A proline sits in a loop beside a leucine and several valines, on a largely hydrophobic patch of the target, a DUF3127 domain-containing protein from unclassified Bacteroidales. The binder is an antibody Fv. Nothing here is measured in a lab: structures and outcomes alike come from computer prediction.

Target sequence: MEIIGKIVVVLPVQTGANKSGKAWSKQVYVLEETDARYPQKVVFELFGEQRIKDADLHIDEVVKLYFSIDGSEYNGKWYSKNNGFRVEKQ

Starting antibody: VH: EVQLVQSGAEVKKPGESLKISCKGSGYTFTNYLLGWVRQMPGKGLEWMGVIFINIDVTRYSPSFQGQVTISADKSISTAYLQWSSLKASDTAMYYCARYDYEIEGNILYFYMAVWGKGTTVTVSS VL: QSVLTQPPSASGTPGQRVTISCSGSSSKFARLNVYWYQQLPGTAPKLFIYRNDLRASGVPDRFSGSKSGTSASLAISGLRSEDEADYYCAASENFSPFVVFGTGTKVTVL

A model of the two together, with the target as the first chain:
């Protein structure tokens, strides 16, 4: 999926380690849609230190976000998140 | 234990500069937002502003824009509130507070969850 | 929007229910998230209610929040002497760390 918008929130990078001890990083952002009659906001994440570094997103930048929606169930509740996998500065 | 340790009480004269501090411990300092709140003697709480510490971005209440400076030093896990020229009306208690956030669906929520004990600032001639 | 209005005081005897209102002057209030803080005398505020009606960790279930239209409410059931404090509502928009505080309510236990 693709959307063009302005970065309006940049949350702090989160870090941890997986079961094999390998470090991981993720960062959550909010993008506000541009050029729409009723602009929406998208909460998305970038996973991986290199992806975060390569994207180098700052507040007020206009980008094209490529993302996938991942749905999951836990205890009878459904959750979704938006996984960014490519970002292009406009 | 998560703690915000604020600097000690200050007694100042009008026109003097001041920088008060808020040190975060028991958590990764750069992973959280930190806000400042004023409480004048006998009055309510007033939100002053916030810093996104990891990216060094500050946002201020319109009432405090240009009146104070919010900053942080990541190397010592410390945030600051600073005046270049104090006024008698700056006499107050000043709290720092750490934000938590939650994401539910496509909505992001912020709230000030952990508070320091405050720093008393007295400005009199 | 610069302030949320609360009654200056409220009182009750031990065991009673006390309710504190919080109202905004803006039609936008319905879209805001409401929070409640307890401030015991001489201490920092403590978060009691977040996102209108969720209790913070360690807060007794006799504290409850609600919100409708242009008004929000904090209820204290089974009032106890340790509940004597100042209570502040606060509000923020989704996606924003900006906060507006209410005027505060002093709760007295008789």
């Amino acid at each position: 999926m693709e959307i063009i918008g302005k970065i309006v929130v940049v949350l702090p990078v989160q870090t941890g380690a997986n079961k094999s001890g390998k470090a991981w990083s993720k960062q959550v952002y909010v993008l506000e849609e541009t050029d729409a009659r009723y602009p929406q906001k998208v909460v998305f994440e970038l996973f991986g230190e290199q992806r975060i570094k390569d994207a180098d997103l700052h507040i007020d930048e206009v980008v094209k976000l490529y993302f996938s929606i991942d749905g999951s169930e836990y205890n009878g509740k459904w959750y979704s998140k938006n996984n960014g996998f490519r970002v292009e500065k406009q | 234990e998560v703690q915000l340790v604020q600097s000690g009480a200050e007694v100042k004269k009008p026109g003097e500069s001041l920088k008060i501090s808020c040190k975060g411990s028991g958590y990764t300092f750069t992973n959280y937002l930190l806000g400042w709140v004023r409480q004048m003697p006998g009055k309510g709480l007033e939100w002053m502003g916030v810093i996104f510490i990891n990216i060094d971005v500050t946002r201020y209440s319109p009432s405090f824009q240009g009146q104070v400076t919010i900053s942080a030093d990541k190397s010592i896990s410390t945030a600051y509130l600073q005046w270049s020229s104090l006024k008698a009306s700056d006499t107050a208690m000043y709290y720092c507070a750490r934000y938590d956030y939650e994401i539910e669906g496509n909505i992001l929520y912020f709230y000030m969850a952990v508070w320091g004990k405050g720093t008393t600032v007295t400005v009199s001639s | 929007q610069s302030v949320l209005t609360q009654p200056p005081s409220a009182s009750g005897t031990p065991g009673q229910r006390v309710t504190i209102s919080c109202s905004g002057s803006s039609s936008k209030f319905a879209r805001l998230n409401v929070y409640w803080y307890q401030q015991l005398p001489g201490t920092a505020p403590k978060l009691f209610i977040y996102r209108n009606d969720l209790r913070a960790s360690g807060v007794p279930d006799r504290f409850s929040g609600s919100k409708s239209g242009t008004s929000a409410s904090l209820a204290i059931s089974g009032l106890r002497s340790e509940d004597e404090a100042d209570y502040y509502c606060a509000a923020s928009e989704n996606f924003s760390p900006f906060v507006v505080f209410g005027t505060g309510t002093k709760v007295t236990v008789l």

Antibody residues are marked heavy or light and numbered sequentially along each chain, not by an antibody numbering scheme. Each variant is built on, and compared with, the best design so far, called the baseline.

Problem: What do light S92→G, F95→Y and V99→M do together in CDR-L3? Light F95 rests against target V30, K41 and V43, while the other two make no steady contact.

Solution: The variant ranks better and becomes the baseline. Light Y95 keeps the same partners, and G92 and M99 stay off the target. An aromatic ring suits the valines and the lysine's hydrocarbon stem, but the contacts do not explain the gain or single out one mutation.

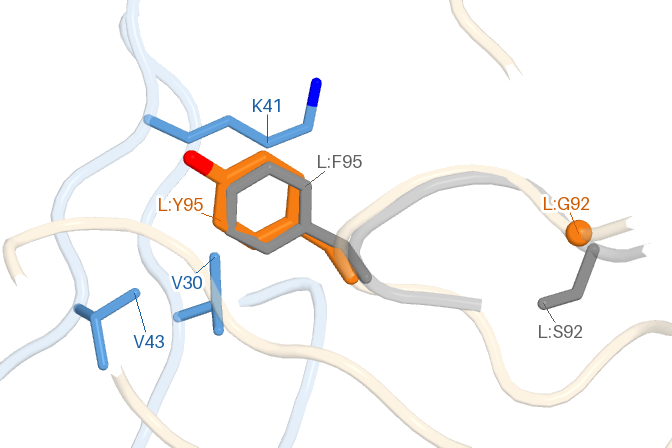
Light F95→Y and S92→G with target V30, K41 and V43; in the close-ups, old side chains are gray, new ones orange and target residues blue. Dashes in these pictures mark polar contacts in a single prediction; a bond that most other predictions lack is treated as absent in the text.

Problem: Heavy N54, in CDR-H2, lies against target P12. How does heavy N54→K fare?

Solution: It ranks far worse. The lysine makes no steady contact, so the packing on P12 is gone. A long, charged side chain is probably a poor match for this nonpolar spot.

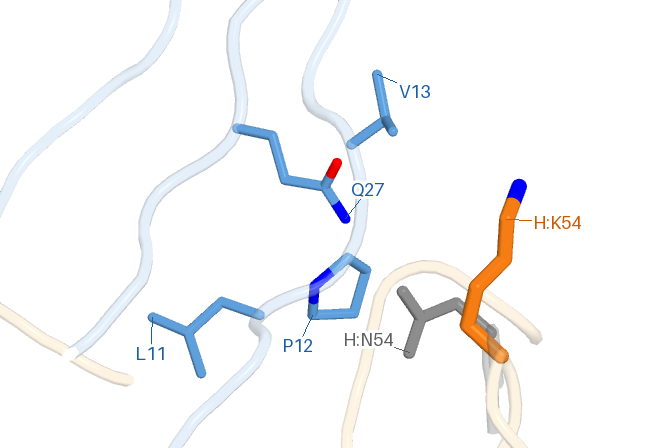
Heavy N54→K with target L11, P12, V13 and Q27.

Problem: Heavy Y32, in CDR-H1, only grazes target P12. What follows from heavy Y32→R?

Solution: The modelled interface improves, and the mutation is carried forward. The arginine also just brushes P12, but heavy N54 gains a hydrogen bond to the backbone of target V10. The benefit may be indirect, through a small adjustment of the neighboring loops.

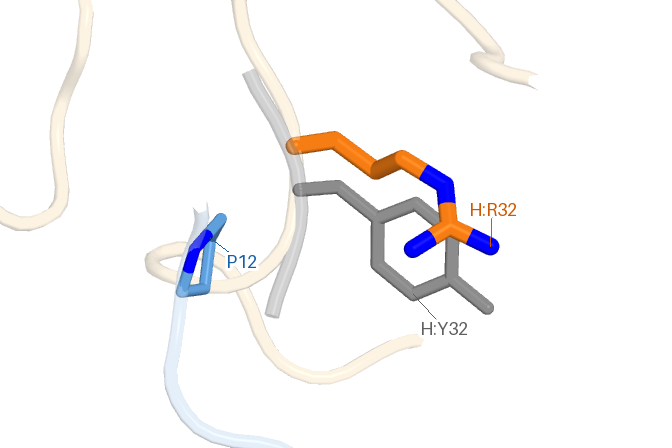
Heavy Y32→R with target P12.

Problem: What happens with heavy N31→S, heavy Y101→F and light Y95→F combined? Heavy N31 skims target P12 and V13, heavy Y101 in CDR-H3 leans on L11, and light Y95 covers V30, K41 and V43.

Solution: This variant is predicted to bind much more weakly. Heavy S31 skims only P12, heavy F101 reaches both L11 and P12, light F95 keeps its partners, and heavy I103 picks up target V43. However, heavy N54 loses its bond to the target's V10 backbone. That loss or the missing tyrosine hydroxyls could matter, but no single mutation can be blamed.

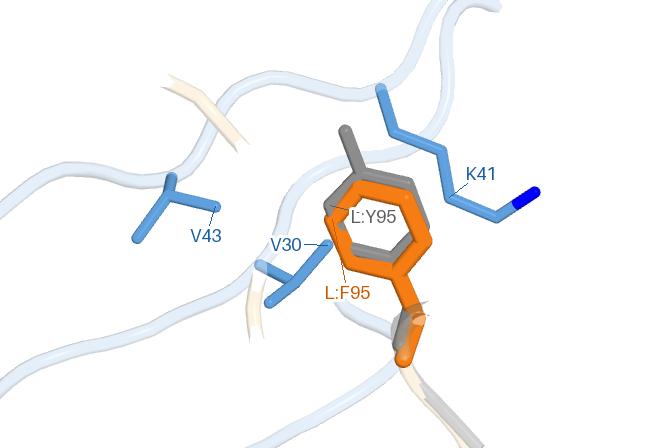
Light Y95→F with target V30, K41 and V43.

Problem: Heavy F110, in CDR-H3, presses on target L11. What is the effect of heavy F110→D?

Solution: The variant ranks far worse, and the prediction cannot place the antibody reliably, so no new contacts can be read. Replacing a broad ring with a small charged group probably strips cover from the leucine and may unsettle the loop.

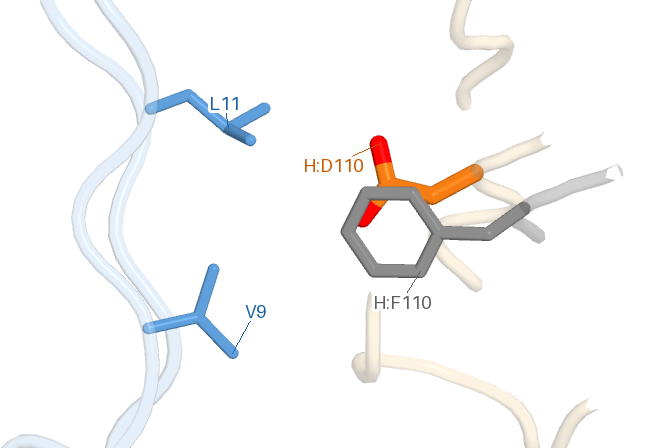
Heavy F110→D with target V9 and L11.

Problem: Heavy L108, in the same loop, also meets target L11. What does its isomer do in heavy L108→I?

Solution: The change is expected to hurt. The isoleucine contacts target V30 and V43 instead of L11, while heavy I103 moves onto L11, Y101 onto P12 and N106 onto V43. Isoleucine is similarly hydrophobic but branches nearer the backbone, so shape seems to matter here.

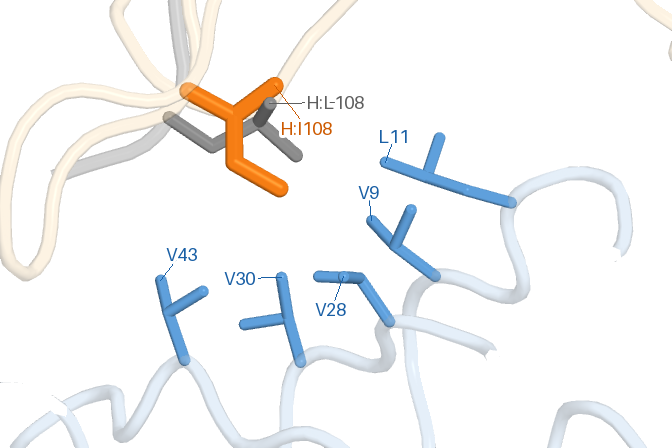
Heavy L108→I with target V9, L11, V28, V30 and V43.

Problem: How do heavy N54→D, V57→I and L108→Y fare together? Heavy N54 bonds to the target's V10 backbone and touches P12, heavy V57 in CDR-H2 grazes I59, and heavy L108 sits on L11.

Solution: The modelled interface deteriorates sharply, with no dependable binding arrangement. Aspartate lacks asparagine's hydrogen bond donor, and tyrosine may crowd the leucine's place, but the effects of the three mutations cannot be separated.

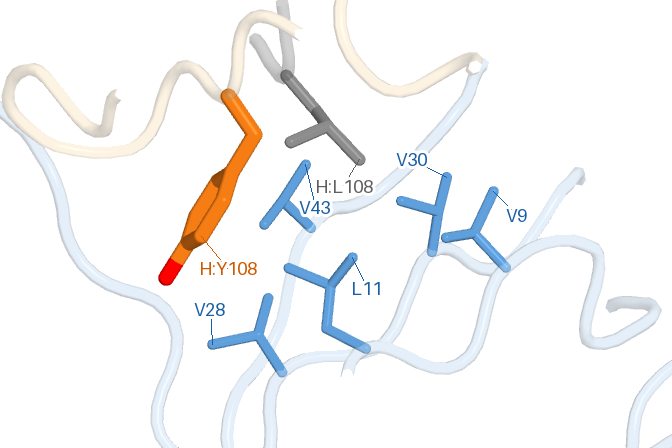
Heavy L108→Y with target V9, L11, V28, V30 and V43.

Problem: Heavy I55, in CDR-H2, nestles against target V10 and I59. What comes of heavy I55→W?

Solution: Predicted binding is much weaker. The tryptophan keeps both partners and adds target H58. Heavy F52 reaches target I59, heavy Y101 reaches P12, and heavy R59 forms a salt bridge with D60. But heavy N54 loses its hold on V10 and P12, and heavy N106 loses its bond to the K41 backbone. The bulky ring appears to shift the antibody, at a cost the new contacts do not repay.

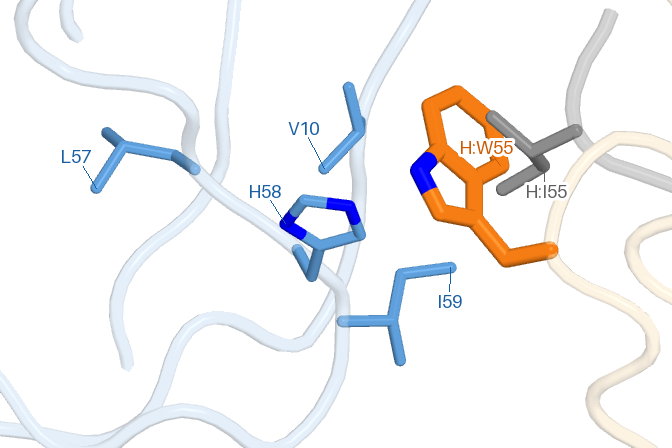
Heavy I55→W with target V10, L57, H58 and I59.

Problem: What about heavy N54→D, heavy G105→V and light Y95→R? Heavy N54 engages target V10 and P12, heavy G105 in CDR-H3 brushes S80, and light Y95 lies over V30, K41 and V43.

Solution: The combination ranks far worse. Heavy D54 retains P12 but not the backbone bond, while heavy V105 and light R95 keep the earlier partners. Heavy F52 gains target V9 and I59, and heavy R59 pairs with D60. The missing bond and a positive charge beside target K41 are both plausible costs, though neither is isolated.

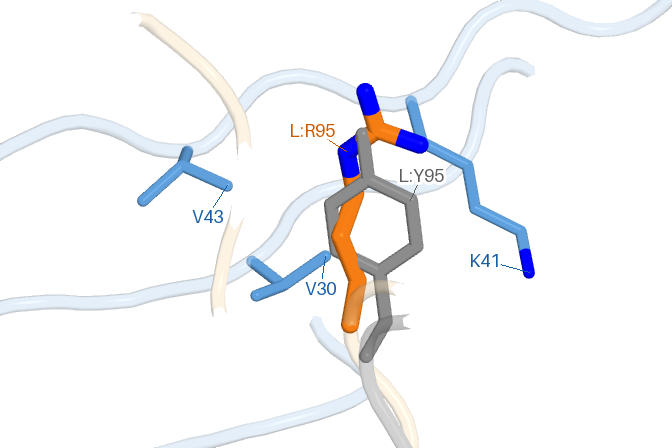
Light Y95→R with target V30, K41 and V43.

Problem: Heavy F52, in CDR-H2, makes only glancing contact with target V9 and V10. What does heavy F52→I bring?

Solution: It is expected to hurt considerably. The isoleucine settles on target P12 and heavy I103 gains V43, but heavy N54 again loses its bond to V10. The phenyl ring may help position the loop despite its slight direct contact.

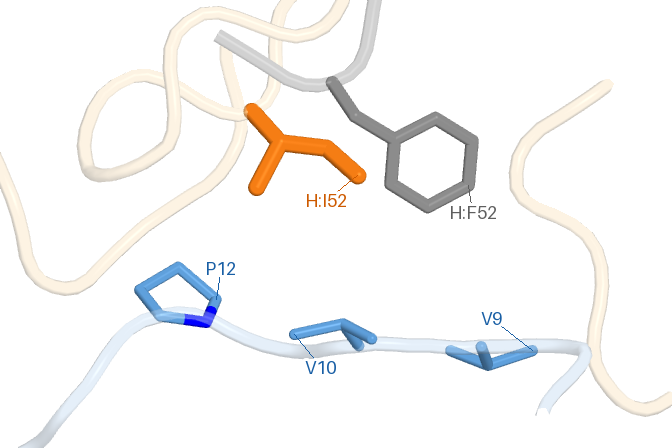
Heavy F52→I with target V9, V10 and P12.

Problem: Heavy N54 both bonds to the target's V10 backbone and rests on P12. How does heavy N54→I compare?

Solution: It ranks far below the baseline. The isoleucine still rests on P12, and heavy R59 gains a salt bridge to target D60, but a hydrocarbon side chain cannot make the hydrogen bond. Nonpolar contact alone seems insufficient here.

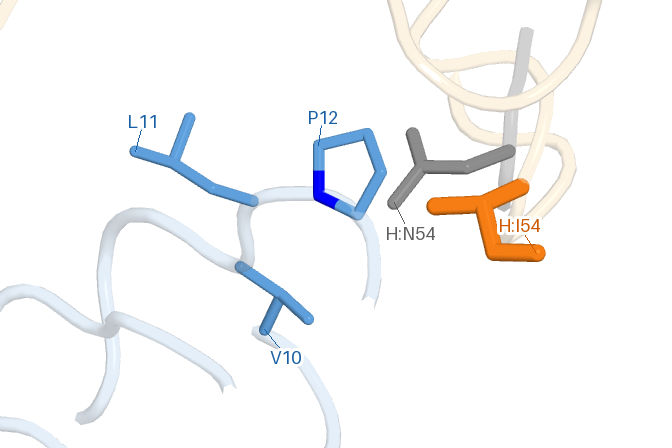
Heavy N54→I with target V10, L11 and P12.

Problem: Starting from the same asparagine, with its contacts to target V10 and P12, what does heavy N54→H do?

Solution: The variant is predicted to bind more tightly and becomes the baseline. Histidine keeps the V10 backbone bond and lies against target L11 as well as P12. Its ring offers both a hydrogen bond donor and a flat face, which probably explains the gain. None of the variants with lysine, aspartate or isoleucine here shows that bond.

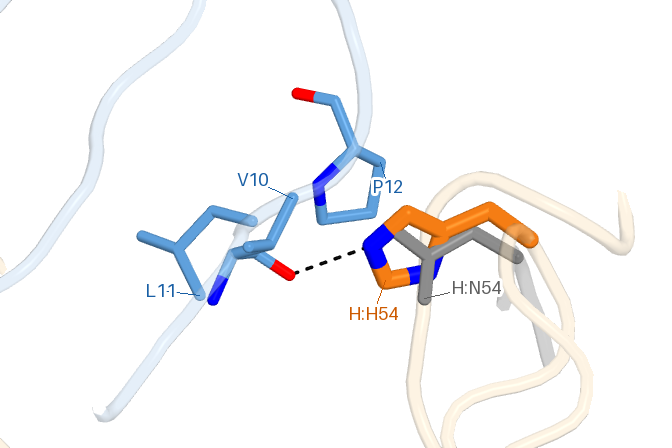
Heavy N54→H with target V10, L11 and P12.

Problem: Heavy N106, in CDR-H3, hydrogen bonds to the backbone of target K41 and V43, and also to N82. What results from heavy N106→Y?

Solution: The modelled interface deteriorates. The tyrosine bonds to target S80 and lies along S80, K81 and N82, while heavy I103 gains V43 and heavy R59 pairs with D60. The bonds to K41 and V43 vanish, suggesting that a compact amide suits this exposed strand backbone better than a large ring.

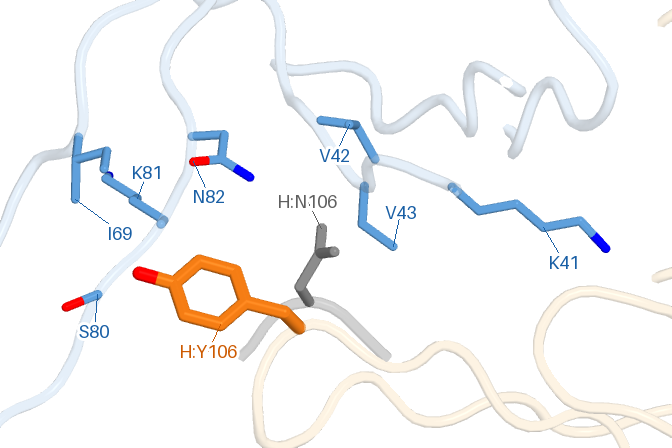
Heavy N106→Y with target K41, V42, V43, I69, S80, K81 and N82.

Problem: Heavy L34, in CDR-H1, has no lasting contact with the target. What is the outcome of heavy L34→I?

Solution: The ranking is about the same, and the baseline stays. The isoleucine makes no steady contact either, so this conservative swap probably leaves the binding surface much as it was.

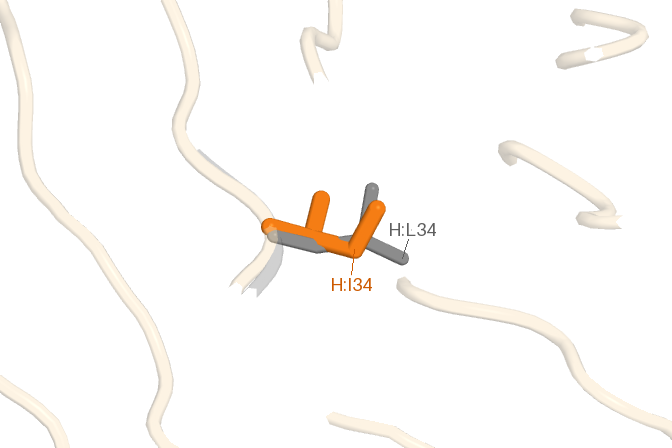
Heavy L34→I, with no target residue near enough to draw.

Problem: What does heavy N106→G do, given the asparagine's bonds to target K41, V43 and N82?

Solution: The variant ranks worse. Glycine merely grazes V43, and the hydrogen bonds are lost. Since both a larger residue and the smallest one fall short, the amide itself is the likely asset, though glycine may also loosen the loop.

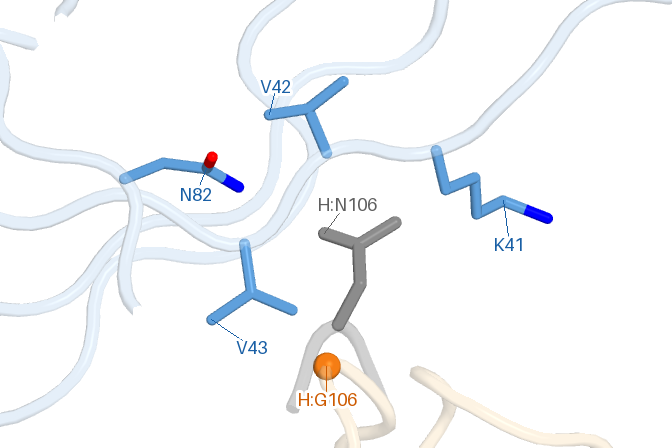
Heavy N106→G with target K41, V42, V43 and N82.

Problem: Heavy T30, in CDR-H1, lightly touches target P12. How does heavy T30→V turn out?

Solution: Predicted binding is essentially unchanged, and the mutation is not kept. The similarly shaped valine touches P12 just as lightly, suggesting that the hydroxyl contributes little.

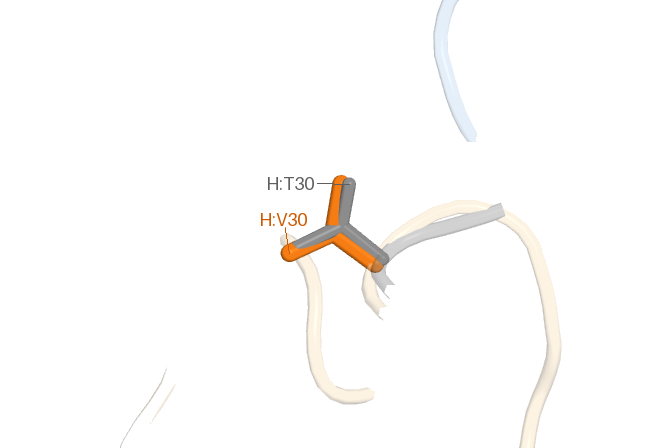
Heavy T30→V, with no target residue close enough to show.

The best design overall carries heavy Y32→R and N54→H with light S92→G, F95→Y and V99→M. It ranks far better than the start, and its interface is predicted with confidence.

Final antibody: VH: EVQLVQSGAEVKKPGESLKISCKGSGYTFTNRLLGWVRQMPGKGLEWMGVIFIHIDVTRYSPSFQGQVTISADKSISTAYLQWSSLKASDTAMYYCARYDYEIEGNILYFYMAVWGKGTTVTVSS VL: QSVLTQPPSASGTPGQRVTISCSGSSSKFARLNVYWYQQLPGTAPKLFIYRNDLRASGVPDRFSGSKSGTSASLAISGLRSEDEADYYCAAGENYSPFMVFGTGTKVTVL

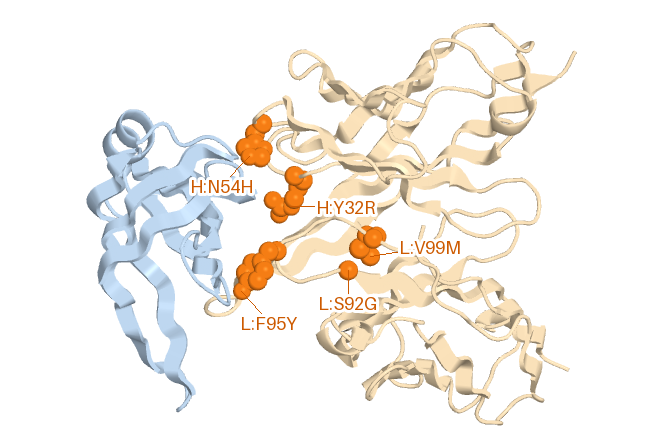
The final complex, with the target pale blue, the antibody pale orange and the side chains that differ from the start as orange spheres.

For this target, the predictions favor close hydrophobic packing anchored by hydrogen bonds to exposed backbone. Target L11 is the hub, surrounded by aromatic heavy Y101 and F110, heavy L108 and heavy H54. Position 54 does best with a ring that can bond to the V10 backbone while covering L11 and P12, and heavy 106 with an asparagine that meets the backbone of K41 and V43. Aliphatic side chains fill out the site, with heavy I55 on target V10 and I59, heavy V57 on I59 and heavy I103 on V28. Light Y95 spans target V30, K41 and V43, although its own contribution is never isolated. Heavy F52 and R32 appear to help indirectly.

The predictions argue against charged or purely hydrocarbon side chains at heavy 54, aspartate at heavy 110, tryptophan at heavy 55, isoleucine at heavy 52 or 108, and giving up the amide at heavy 106. Extra contacts, including the salt bridge to target D60, do not make up the difference in any variant that loses a backbone hydrogen bond.